Our target was a glutaredoxin domain-containing protein from Gammaproteobacteria, with this sequence: MPLKALALLLFSLVIADYFHLLEPRLTPNNKSVILYSTSWCRYCEQARDFFTRQNIHFIEKDIERDPIARQEYEQYHGQGVPLIVINDTLMQGFQARRFQQLYEK

And here is the 72-residue minibinder we started from: SDDEDFEELLEFIEDADEETRESAIRIFEEHRSDPSVTVFVRPDGDRNAIEFTFKDDDGDDDFFFYFFLKRA

Predicted structure:
């Protein structure tokens, strides 16, 4: 394989990944999405980035800074972060396919 | 190996309350039975948490979760 062709392929893959062009698009709806998070949670960052890329409206609540958010989190029996609440359905952790199934059902 | 990861998990949660230990074990066992999923466990003592990473063989549907420990 010629070096220039390999370089163009690798660059194209980096660009597609950066813009998430291969990512499925979710169907917009009116469901409520709440993200319970902490400031240090990298997987909460992945969830936040996903919601932003999909233009999904969500409310983020930091369970370490906000005592009311902490109380809500405990009432949901949260076991970790992220905790994502879609209307009245709970999702512990973040997984794009699982979120899509819950969001679009 | 899954046995080594499971023993490491048990050691890390030894001082957690029973509900927390049962939940952590359930999370690990629930995903280890799927041969297309690899489980990684990383303790985080500073945050009193366990990092669970479940890697799908295709790598396009990974699951990520920080699990908080509650002490007995």
């Amino acid at each position: 394989m010629p070096l220039k062709a390999l370089a163009l392929l690798l660059f194209s893959l980096v660009i597609a990944d950066y813009f998430h062009l291969l990512e499925p698009r979710l169907t917009p709806n009116n469901k409520s999405v709440i993200l319970y998070s902490t400031s240090w949670c990298r997987y909460c960052e992945q969830a936040r980035d996903f919601f932003t890329r999909q233009n999904i409206h969500f409310i983020e609540k930091d369970i370490e800074r906000d005592p009311i958010a902490r109380q809500e989190y405990e009432q949901y029996h949260g076991q970790g972060v992220p905790l994502i609440v879609i209307n009245d359905t709970l999702m512990q952790g973040f997984q794009a396919r699982r979120f899509q199934q819950l969001y679009e059902k | 190996s899954d046995d080594e990861d499971f023993e490491e998990l048990l050691e890390f949660i030894e001082d957690a309350d029973e509900e927390t230990r049962e939940s952590a074990i359930r999370i690990f066992e629930e995903h280890r039975s799927d041969p297309s999923v690899t489980v990684f466990v990383r303790p985080d003592g500073d945050r009193n948490a366990i990092e669970f990473t479940f890697k799908d063989d295709d790598g396009d549907d990974d699951f990520f979760f920080y699990f908080f420990l509650k002490r007995a």

Let's get our bearings at the site. The binder's third strand, from Phe63 to Phe68, lay along the target and made backbone hydrogen bonds to its Phe94, Val81 and Gln79. The strand's aromatic side chains met the target's Trp40, Cys41 and Tyr43 on one side and Gln92 to Gln95 on the other. Nearby, the binder's Asp61 formed a salt bridge with the target's Arg97.

Bear in mind that every structure and verdict here came from computation, and no affinity was measured. Each step was compared with the best design up to that point, the current lead.

## Step 1: S23R

We began in the binder's second helix, where Ser23 hydrogen-bonded to the target's Gln79. With S23R, the design ranked lower, and the model could not place it reliably. Arginine can donate hydrogen bonds too, but it may have been too long for a spot that serine already reached.

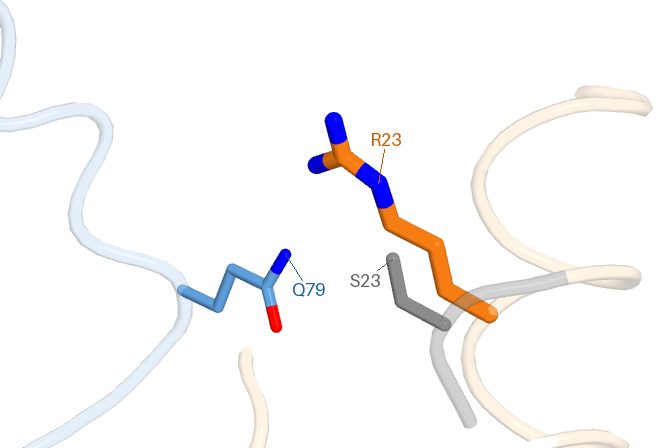
S23R beside the target's Gln79, with the old side chain in gray, the new one in orange and target residues in blue. Only one of the repeated predictions is pictured each time, with dashes for its possible hydrogen bonds; only those that persist from model to model count as bonds in the text.

## Step 2: F64Y

On the third strand, Phe64 rested against the target's Tyr43 and Gln46, its backbone bonded to Phe94. F64Y added a hydroxyl to the ring, and predicted affinity was about the same. Tyrosine kept those contacts, although the binder's Phe63 lost touch with the target's Phe94. The hydroxyl apparently offered little, and we kept phenylalanine.

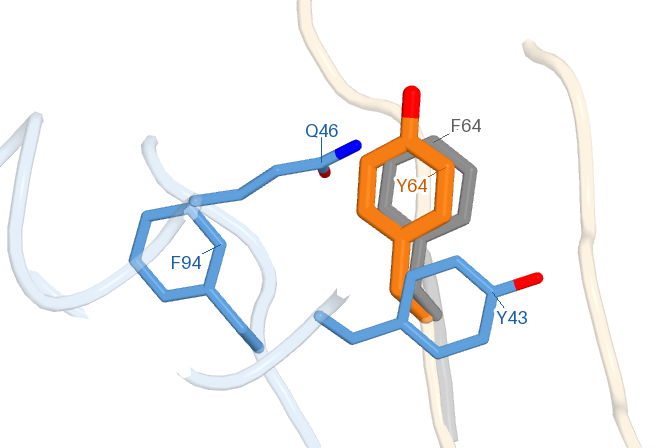
F64Y with the target's Tyr43, Gln46 and Phe94.

## Step 3: F68T

Further along, Phe68 sat against the target's Trp40, Tyr73, Gly80 and Val81, with a backbone bond to Gln79. By the model, F68T made the design far less likely to bind, and no dependable pose emerged. Threonine suits strands, but it was probably too small and polar to replace a ring in this largely hydrophobic patch.

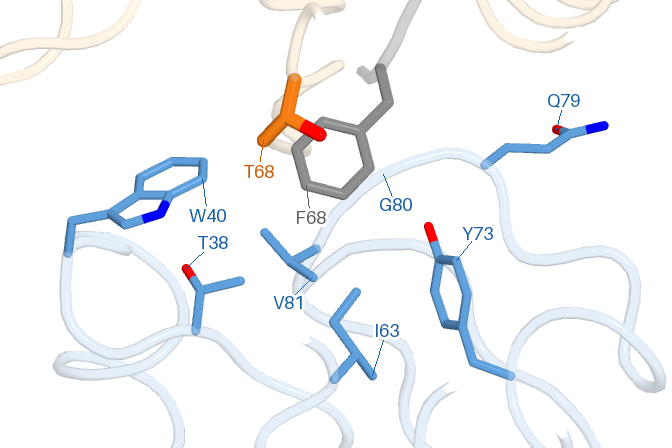
F68T among the target's Thr38, Trp40, Ile63, Tyr73, Gln79, Gly80 and Val81.

## Step 4: D62T

Asp62, in the loop before that strand, only grazed the target's Phe94 and Gln95. The calculation disfavored D62T and left its placement uncertain. Such faint contacts don't explain the result; perhaps aspartate helped shape the loop, or its charge mattered.

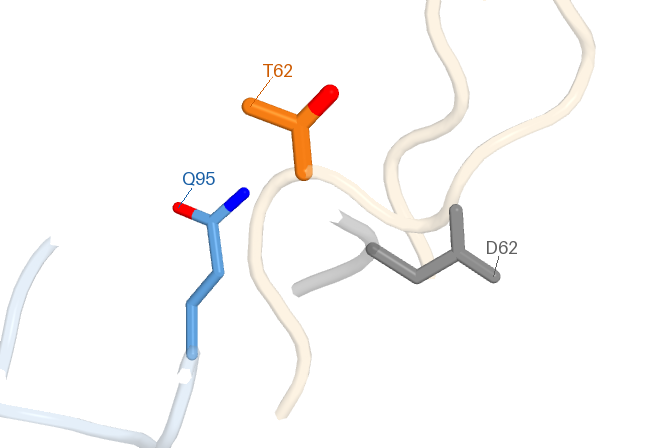
D62T near the target's Gln95.

## Step 5: F67R

Back on the strand, Phe67 leaned on the target's Gln79. F67R traded its ring for a flexible, charged side chain and was predicted to bind worse. There was no trustworthy pose to inspect, but the position may have needed a nonpolar surface.

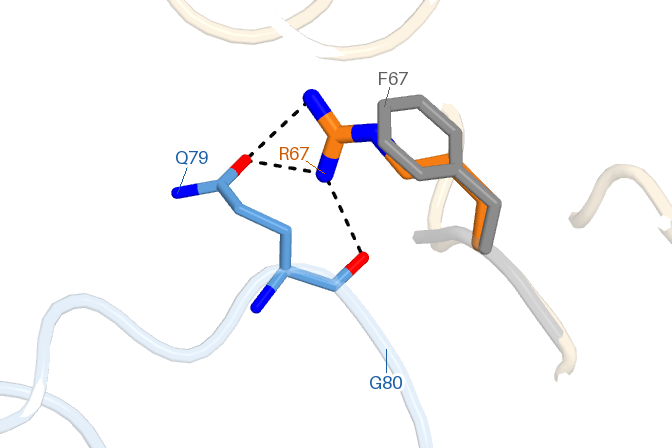
F67R beside the target's Gln79 and Gly80.

## Step 6: F65M

Now consider Phe65, which touched the target's Gln79, Gly80, Val81, Gln92 and Gly93. F65M ranked higher and became the current lead. Methionine held all of those contacts except Val81, while the binder's Phe63 slipped off the target's Phe94. So the gain did not come from new partners. Glycines expose the target's backbone here, and a flexible side chain may have settled against it more comfortably than a rigid ring.

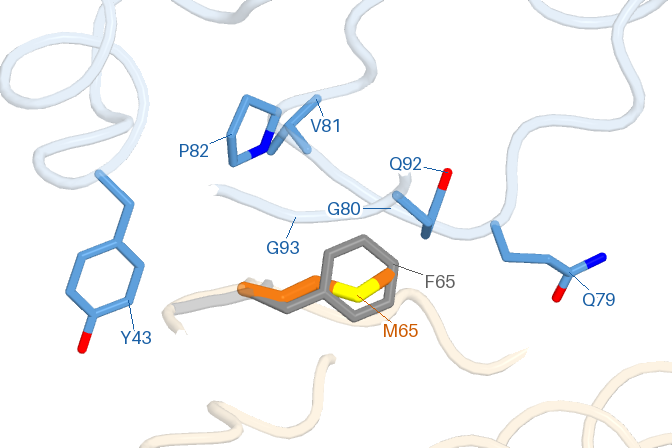
F65M with the target's Tyr43, Gln79, Gly80, Val81, Pro82, Gln92 and Gly93.

## Step 7: Y66N

Next door, Tyr66 lay against the target's Trp40, Cys41, Tyr43 and Val81, and paired with Val81 through the backbone. Predicted affinity was far lower with Y66N, and the model found no convincing pose. A short amide presumably could not cover the surface that the ring had covered.

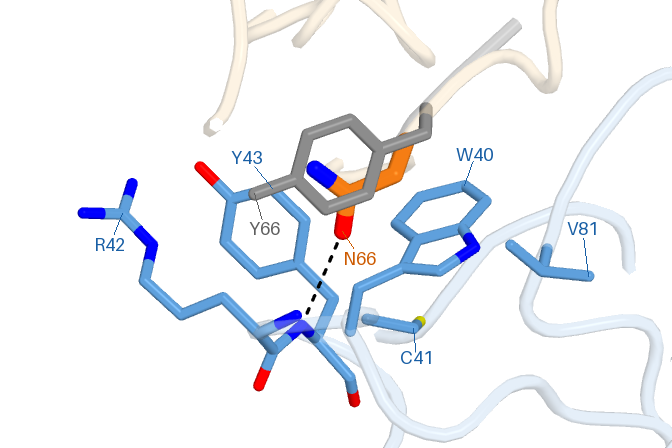
Y66N with the target's Trp40, Cys41, Arg42, Tyr43 and Val81.

## Step 8: Y66V

Y66V replaced the same tyrosine with a small hydrophobic residue that favors strands. This design ranked lower. Valine kept the backbone bond and still touched the target's Trp40 and Tyr43, but it no longer packed against Cys41 or Val81. The binder's Met65 also came away from the target's Gln92 and Gly93. Valine seemed too short to fill the space.

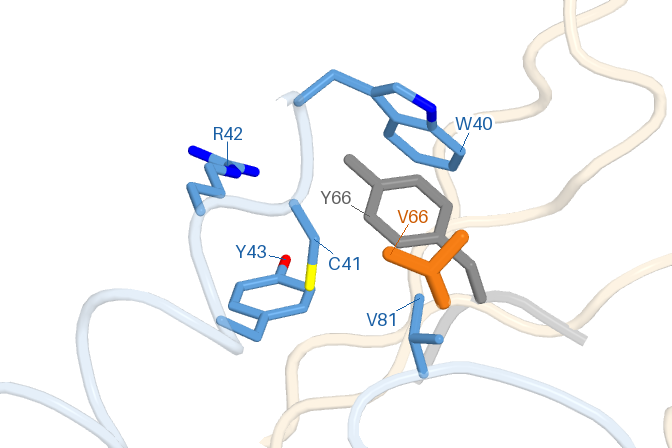
Y66V with the target's Trp40, Cys41, Arg42, Tyr43 and Val81.

## Step 9: Y66W

What about a larger ring against the target's Trp40, Cys41, Tyr43 and Val81? Y66W was predicted to bind worse. Like valine, tryptophan retained the backbone bond and the contacts with Trp40 and Tyr43, yet lost the packing against Cys41 and Val81. That suggested shape mattered, beyond size or aromatic character.

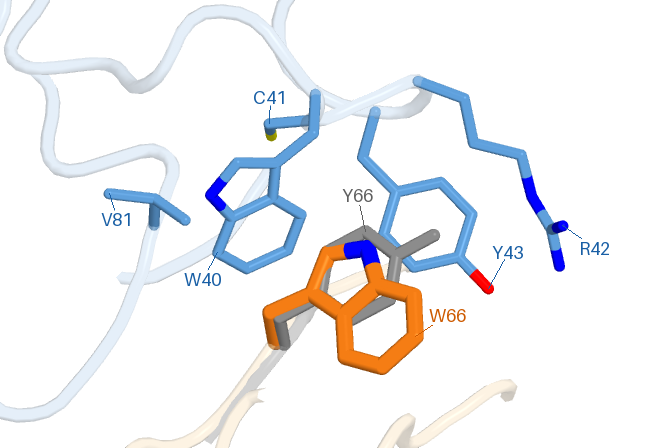
Y66W with the target's Trp40, Cys41, Arg42, Tyr43 and Val81.

## Step 10: E19D

Glu19, in the binder's second helix, had no lasting contact with the target. E19D shortened it, and the ranking barely moved. Aspartate found no steady partner either, which probably explains the indifference. The binder's Tyr66 did pick up a contact with the target's Arg42, but the current lead stayed as it was.

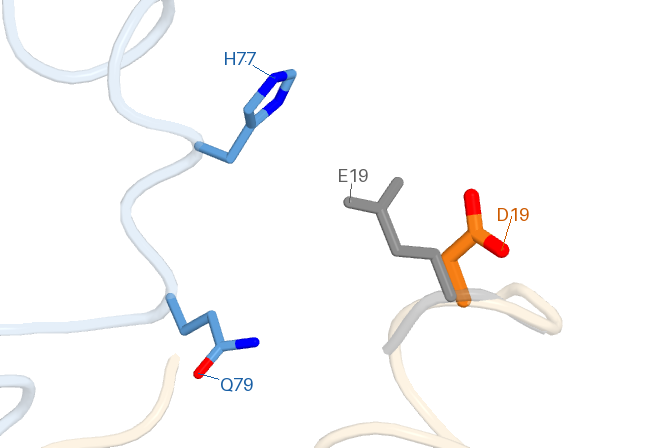
E19D with the target's His77 and Gln79.

## Step 11: Y66L

We returned to Tyr66, lying between the target's Trp40, Cys41, Tyr43 and Val81, with Y66L. The calculation strongly disfavored it and gave no reliable pose. Hydrophobicity alone was apparently not enough, though why leucine fared worse than the smaller valine was unclear.

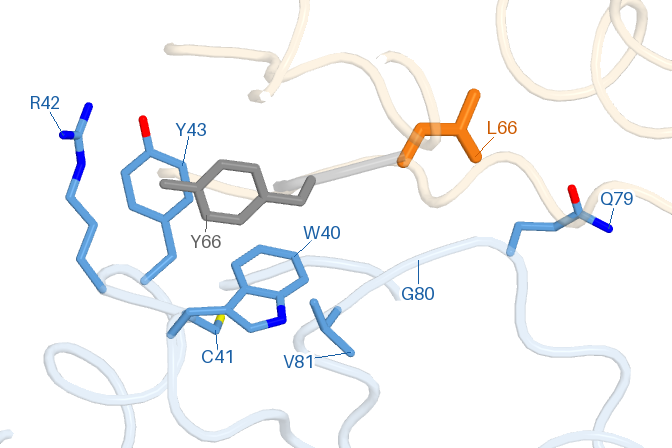
Y66L laid onto the earlier design's pose, with the target's Trp40, Cys41, Arg42, Tyr43, Gln79, Gly80 and Val81.

## Step 12: D60Y

Asp60 sat in the loop before the third strand, with no consistent partner on the target. D60Y was predicted to bind better, and we carried it forward alongside F65M.

The tyrosine nestled against the target's Pro24, Phe50, Ala96, Arg97 and Gln100. It also hydrogen-bonded to Gln100 and made a backbone bond with Arg97. The rest of the loop adjusted: the binder's Asp58 gained a salt bridge to the target's Arg97, while Asp61 gave up some of its hold on Gln95 and on the Arg97 backbone. Most likely, covering a partly hydrophobic patch outweighed those losses.

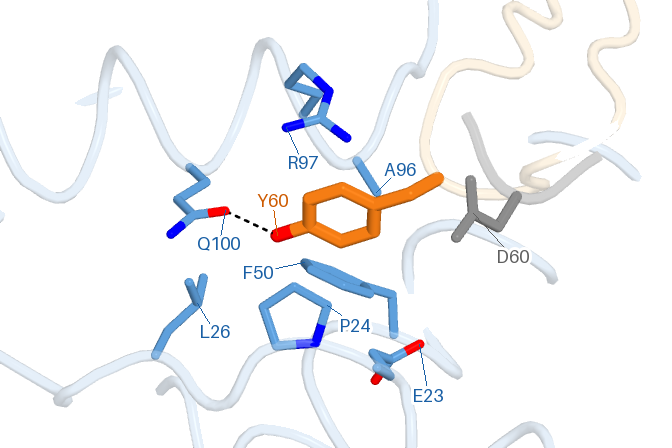
D60Y with the target's Glu23, Pro24, Leu26, Phe50, Ala96, Arg97 and Gln100.

## Step 13: F64Y

F64Y came up again in this new background, where Phe64 still met the target's Tyr43 and Gln46 and bonded to the Phe94 backbone. By the model, the design was about as likely to bind as the current lead. Tyrosine preserved those contacts, while the binder's Met65 lost the target's Gly80. Either ring seemed to serve, and phenylalanine stayed.

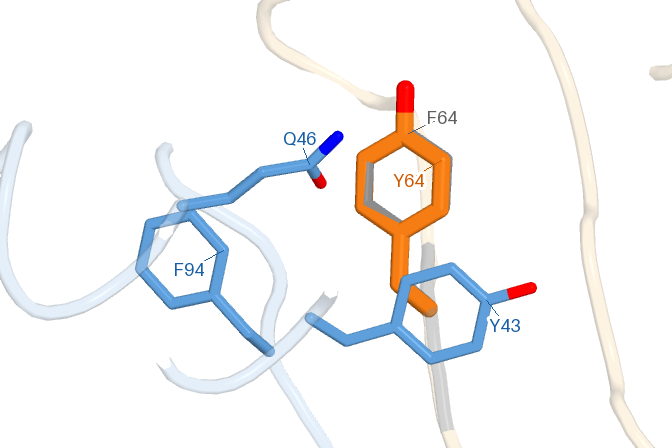
F64Y with the target's Tyr43, Gln46 and Phe94.

## Step 14: R47H

In another binder loop, Arg47 lay against the target's Trp40. The calculation favored R47H, so it joined the current lead. Histidine touched the same tryptophan, and the contacts alone don't account for the gain. A compact ring may have fitted the indole better, or shedding positive charge may have helped at a site that includes the target's Arg42.

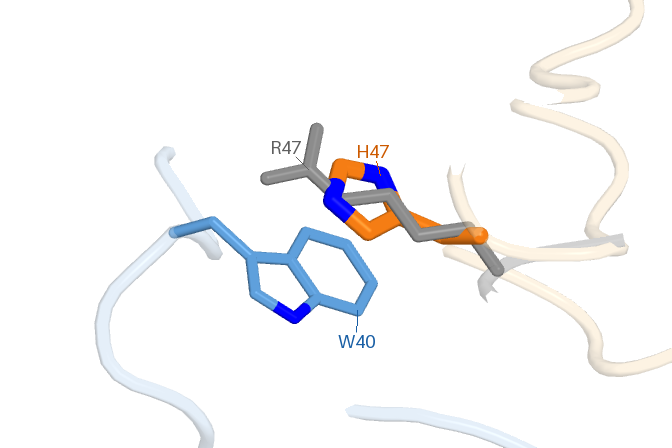
R47H beside the target's Trp40.

## Step 15: Y66V

By now Tyr66 hydrogen-bonded to the target's Arg42, besides its contacts with Trp40, Cys41, Tyr43 and Val81. With Y66V in this background, predicted affinity was lower. Valine touched Trp40, Tyr43 and Val81 and kept the backbone bond, but it missed Cys41 and the hydrogen bond to Arg42. Tyrosine's flat ring and polar tip appeared to suit this spot better than any replacement tried.

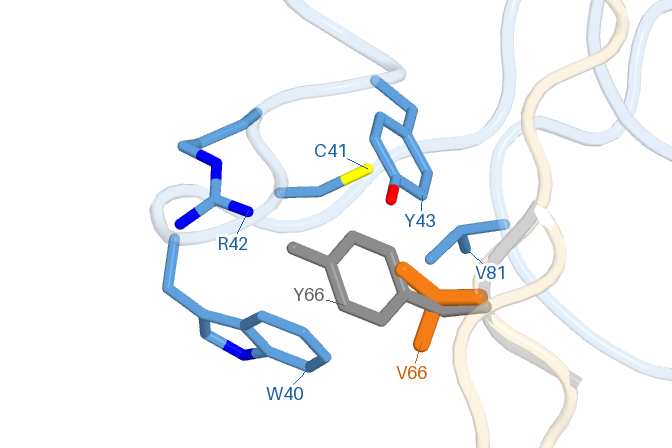
Y66V with the target's Trp40, Cys41, Arg42, Tyr43 and Val81.

## Step 16: D62R

Asp62 was just brushing the target's Phe94, Gln95 and Ala96 when D62R reversed its charge. The design ranked lower. Arginine itself hardly met the target, and the binder's Phe64 gained packing against the target's Phe94. But the binder's Tyr60 lost its hydrogen bonds to the target's Arg97 and Gln100, and Asp61 lost its backbone bond to Gln95. Together with the threonine result, this suggested that aspartate held the loop in position for its neighbors.

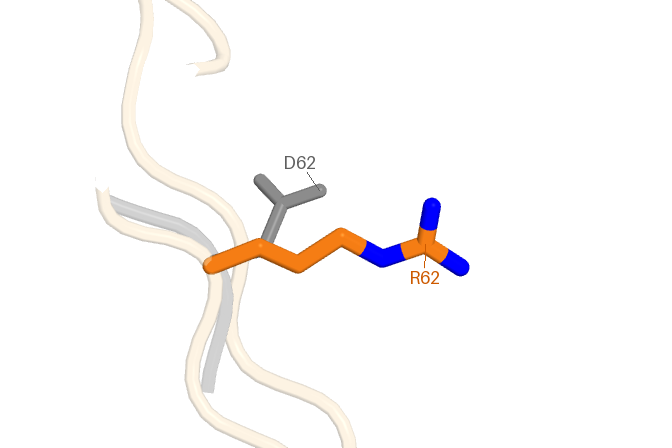
D62R, with no target residue close enough to be drawn.

## Step 17: F63V

At the start of the strand, Phe63 spread over the target's Gln92, Gly93 and Gln95. The F63V design was predicted to bind much worse. Valine reached only Gln95, and the losses extended across the interface. The binder's Thr53 lost its hydrogen bond to the target's Tyr43, Asp58 its salt bridge to Arg97, and Tyr60 its contact with Pro24. The broad ring had probably steadied the binder as a whole.

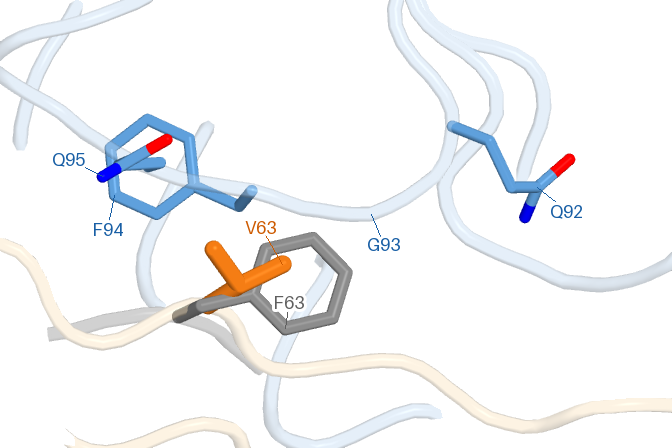
F63V with the target's Gln92, Gly93, Phe94 and Gln95.

## Step 18: F67L

Phe67 still rested on the target's Gln79, and F67L removed its ring while keeping it nonpolar. Predicted affinity was essentially unchanged, so the change was not kept. Leucine also touched Gln79, and the binder's Phe68 added a contact with the target's Ile63. Given the arginine result, hydrophobic character seemed to matter more here than aromaticity.

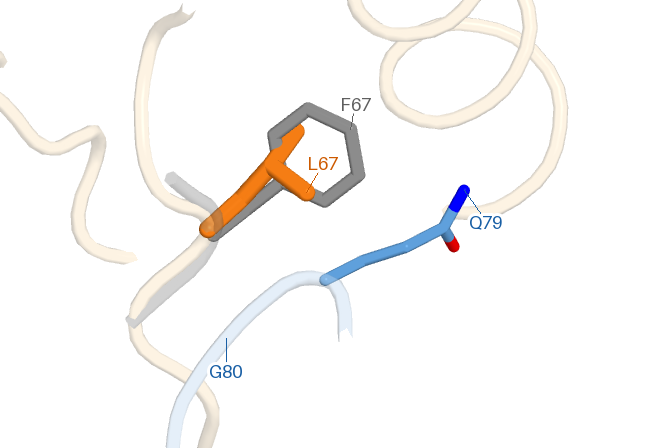
F67L beside the target's Gln79 and Gly80.

## Step 19: S23H

S23H put a polar ring in place of the serine that hydrogen-bonded to the target's Gln79. By the model, this design was less likely to bind. Histidine kept a hydrogen bond to Gln79 and even packed against it, so the contacts don't explain the drop. Since arginine also ranked lower, the position may simply have suited a small residue.

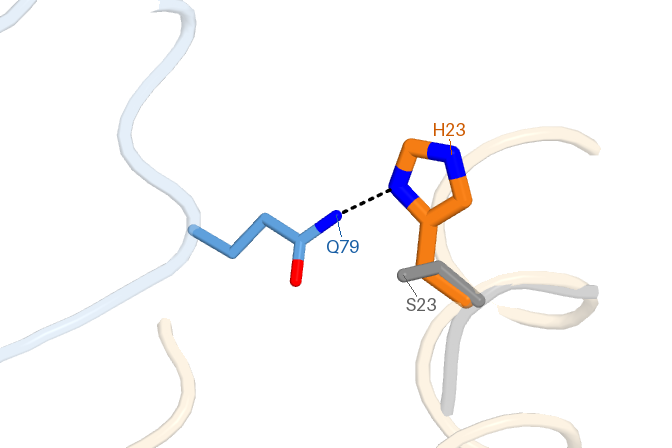
S23H beside the target's Gln79.

## The design and the target

The best design overall carried F65M, D60Y and R47H. It ranked far higher than the start, and the model was confident of its interface. Here is its sequence: SDDEDFEELLEFIEDADEETRESAIRIFEEHRSDPSVTVFVRPDGDHNAIEFTFKDDDGYDDFFMYFFLKRA

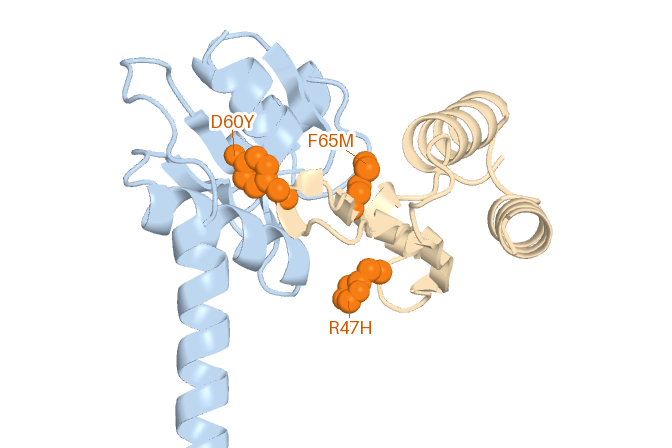
The whole final complex, with the target in pale blue, the binder in pale orange and the side chains that differ from the start as orange spheres.

So what did this target want? The predictions favored a binder strand paired with the target's backbone at Gln79, Val81 and Phe94, with three aromatic anchors. Phe63 covered the target's Gln92, Gly93 and Gln95; Tyr66 fitted among Trp40, Cys41, Tyr43 and Val81; and Phe68 filled the patch by Trp40 and Tyr73. Between the anchors, the model accepted phenylalanine or tyrosine at binder position 64 and phenylalanine or leucine at 67, and preferred flexible methionine at 65.

Around the strand, the predictions favored a tyrosine at 60 reaching toward the target's Phe50 and Gln100, a histidine at 47 against its Trp40, and a small serine at 23 beside its Gln79. In that pose, the binder's Asp58 and Asp61 formed salt bridges with the target's Arg97, and Glu51 did so with the target's Arg42, though none of these acidic residues was varied.

As for what to avoid, the calculation disfavored shrinking any anchor, enlarging Tyr66 to tryptophan, putting arginine at 67 or adding bulk at 23. It also disfavored both replacements of Asp62, a residue that scarcely touched the target but may have supported those that did.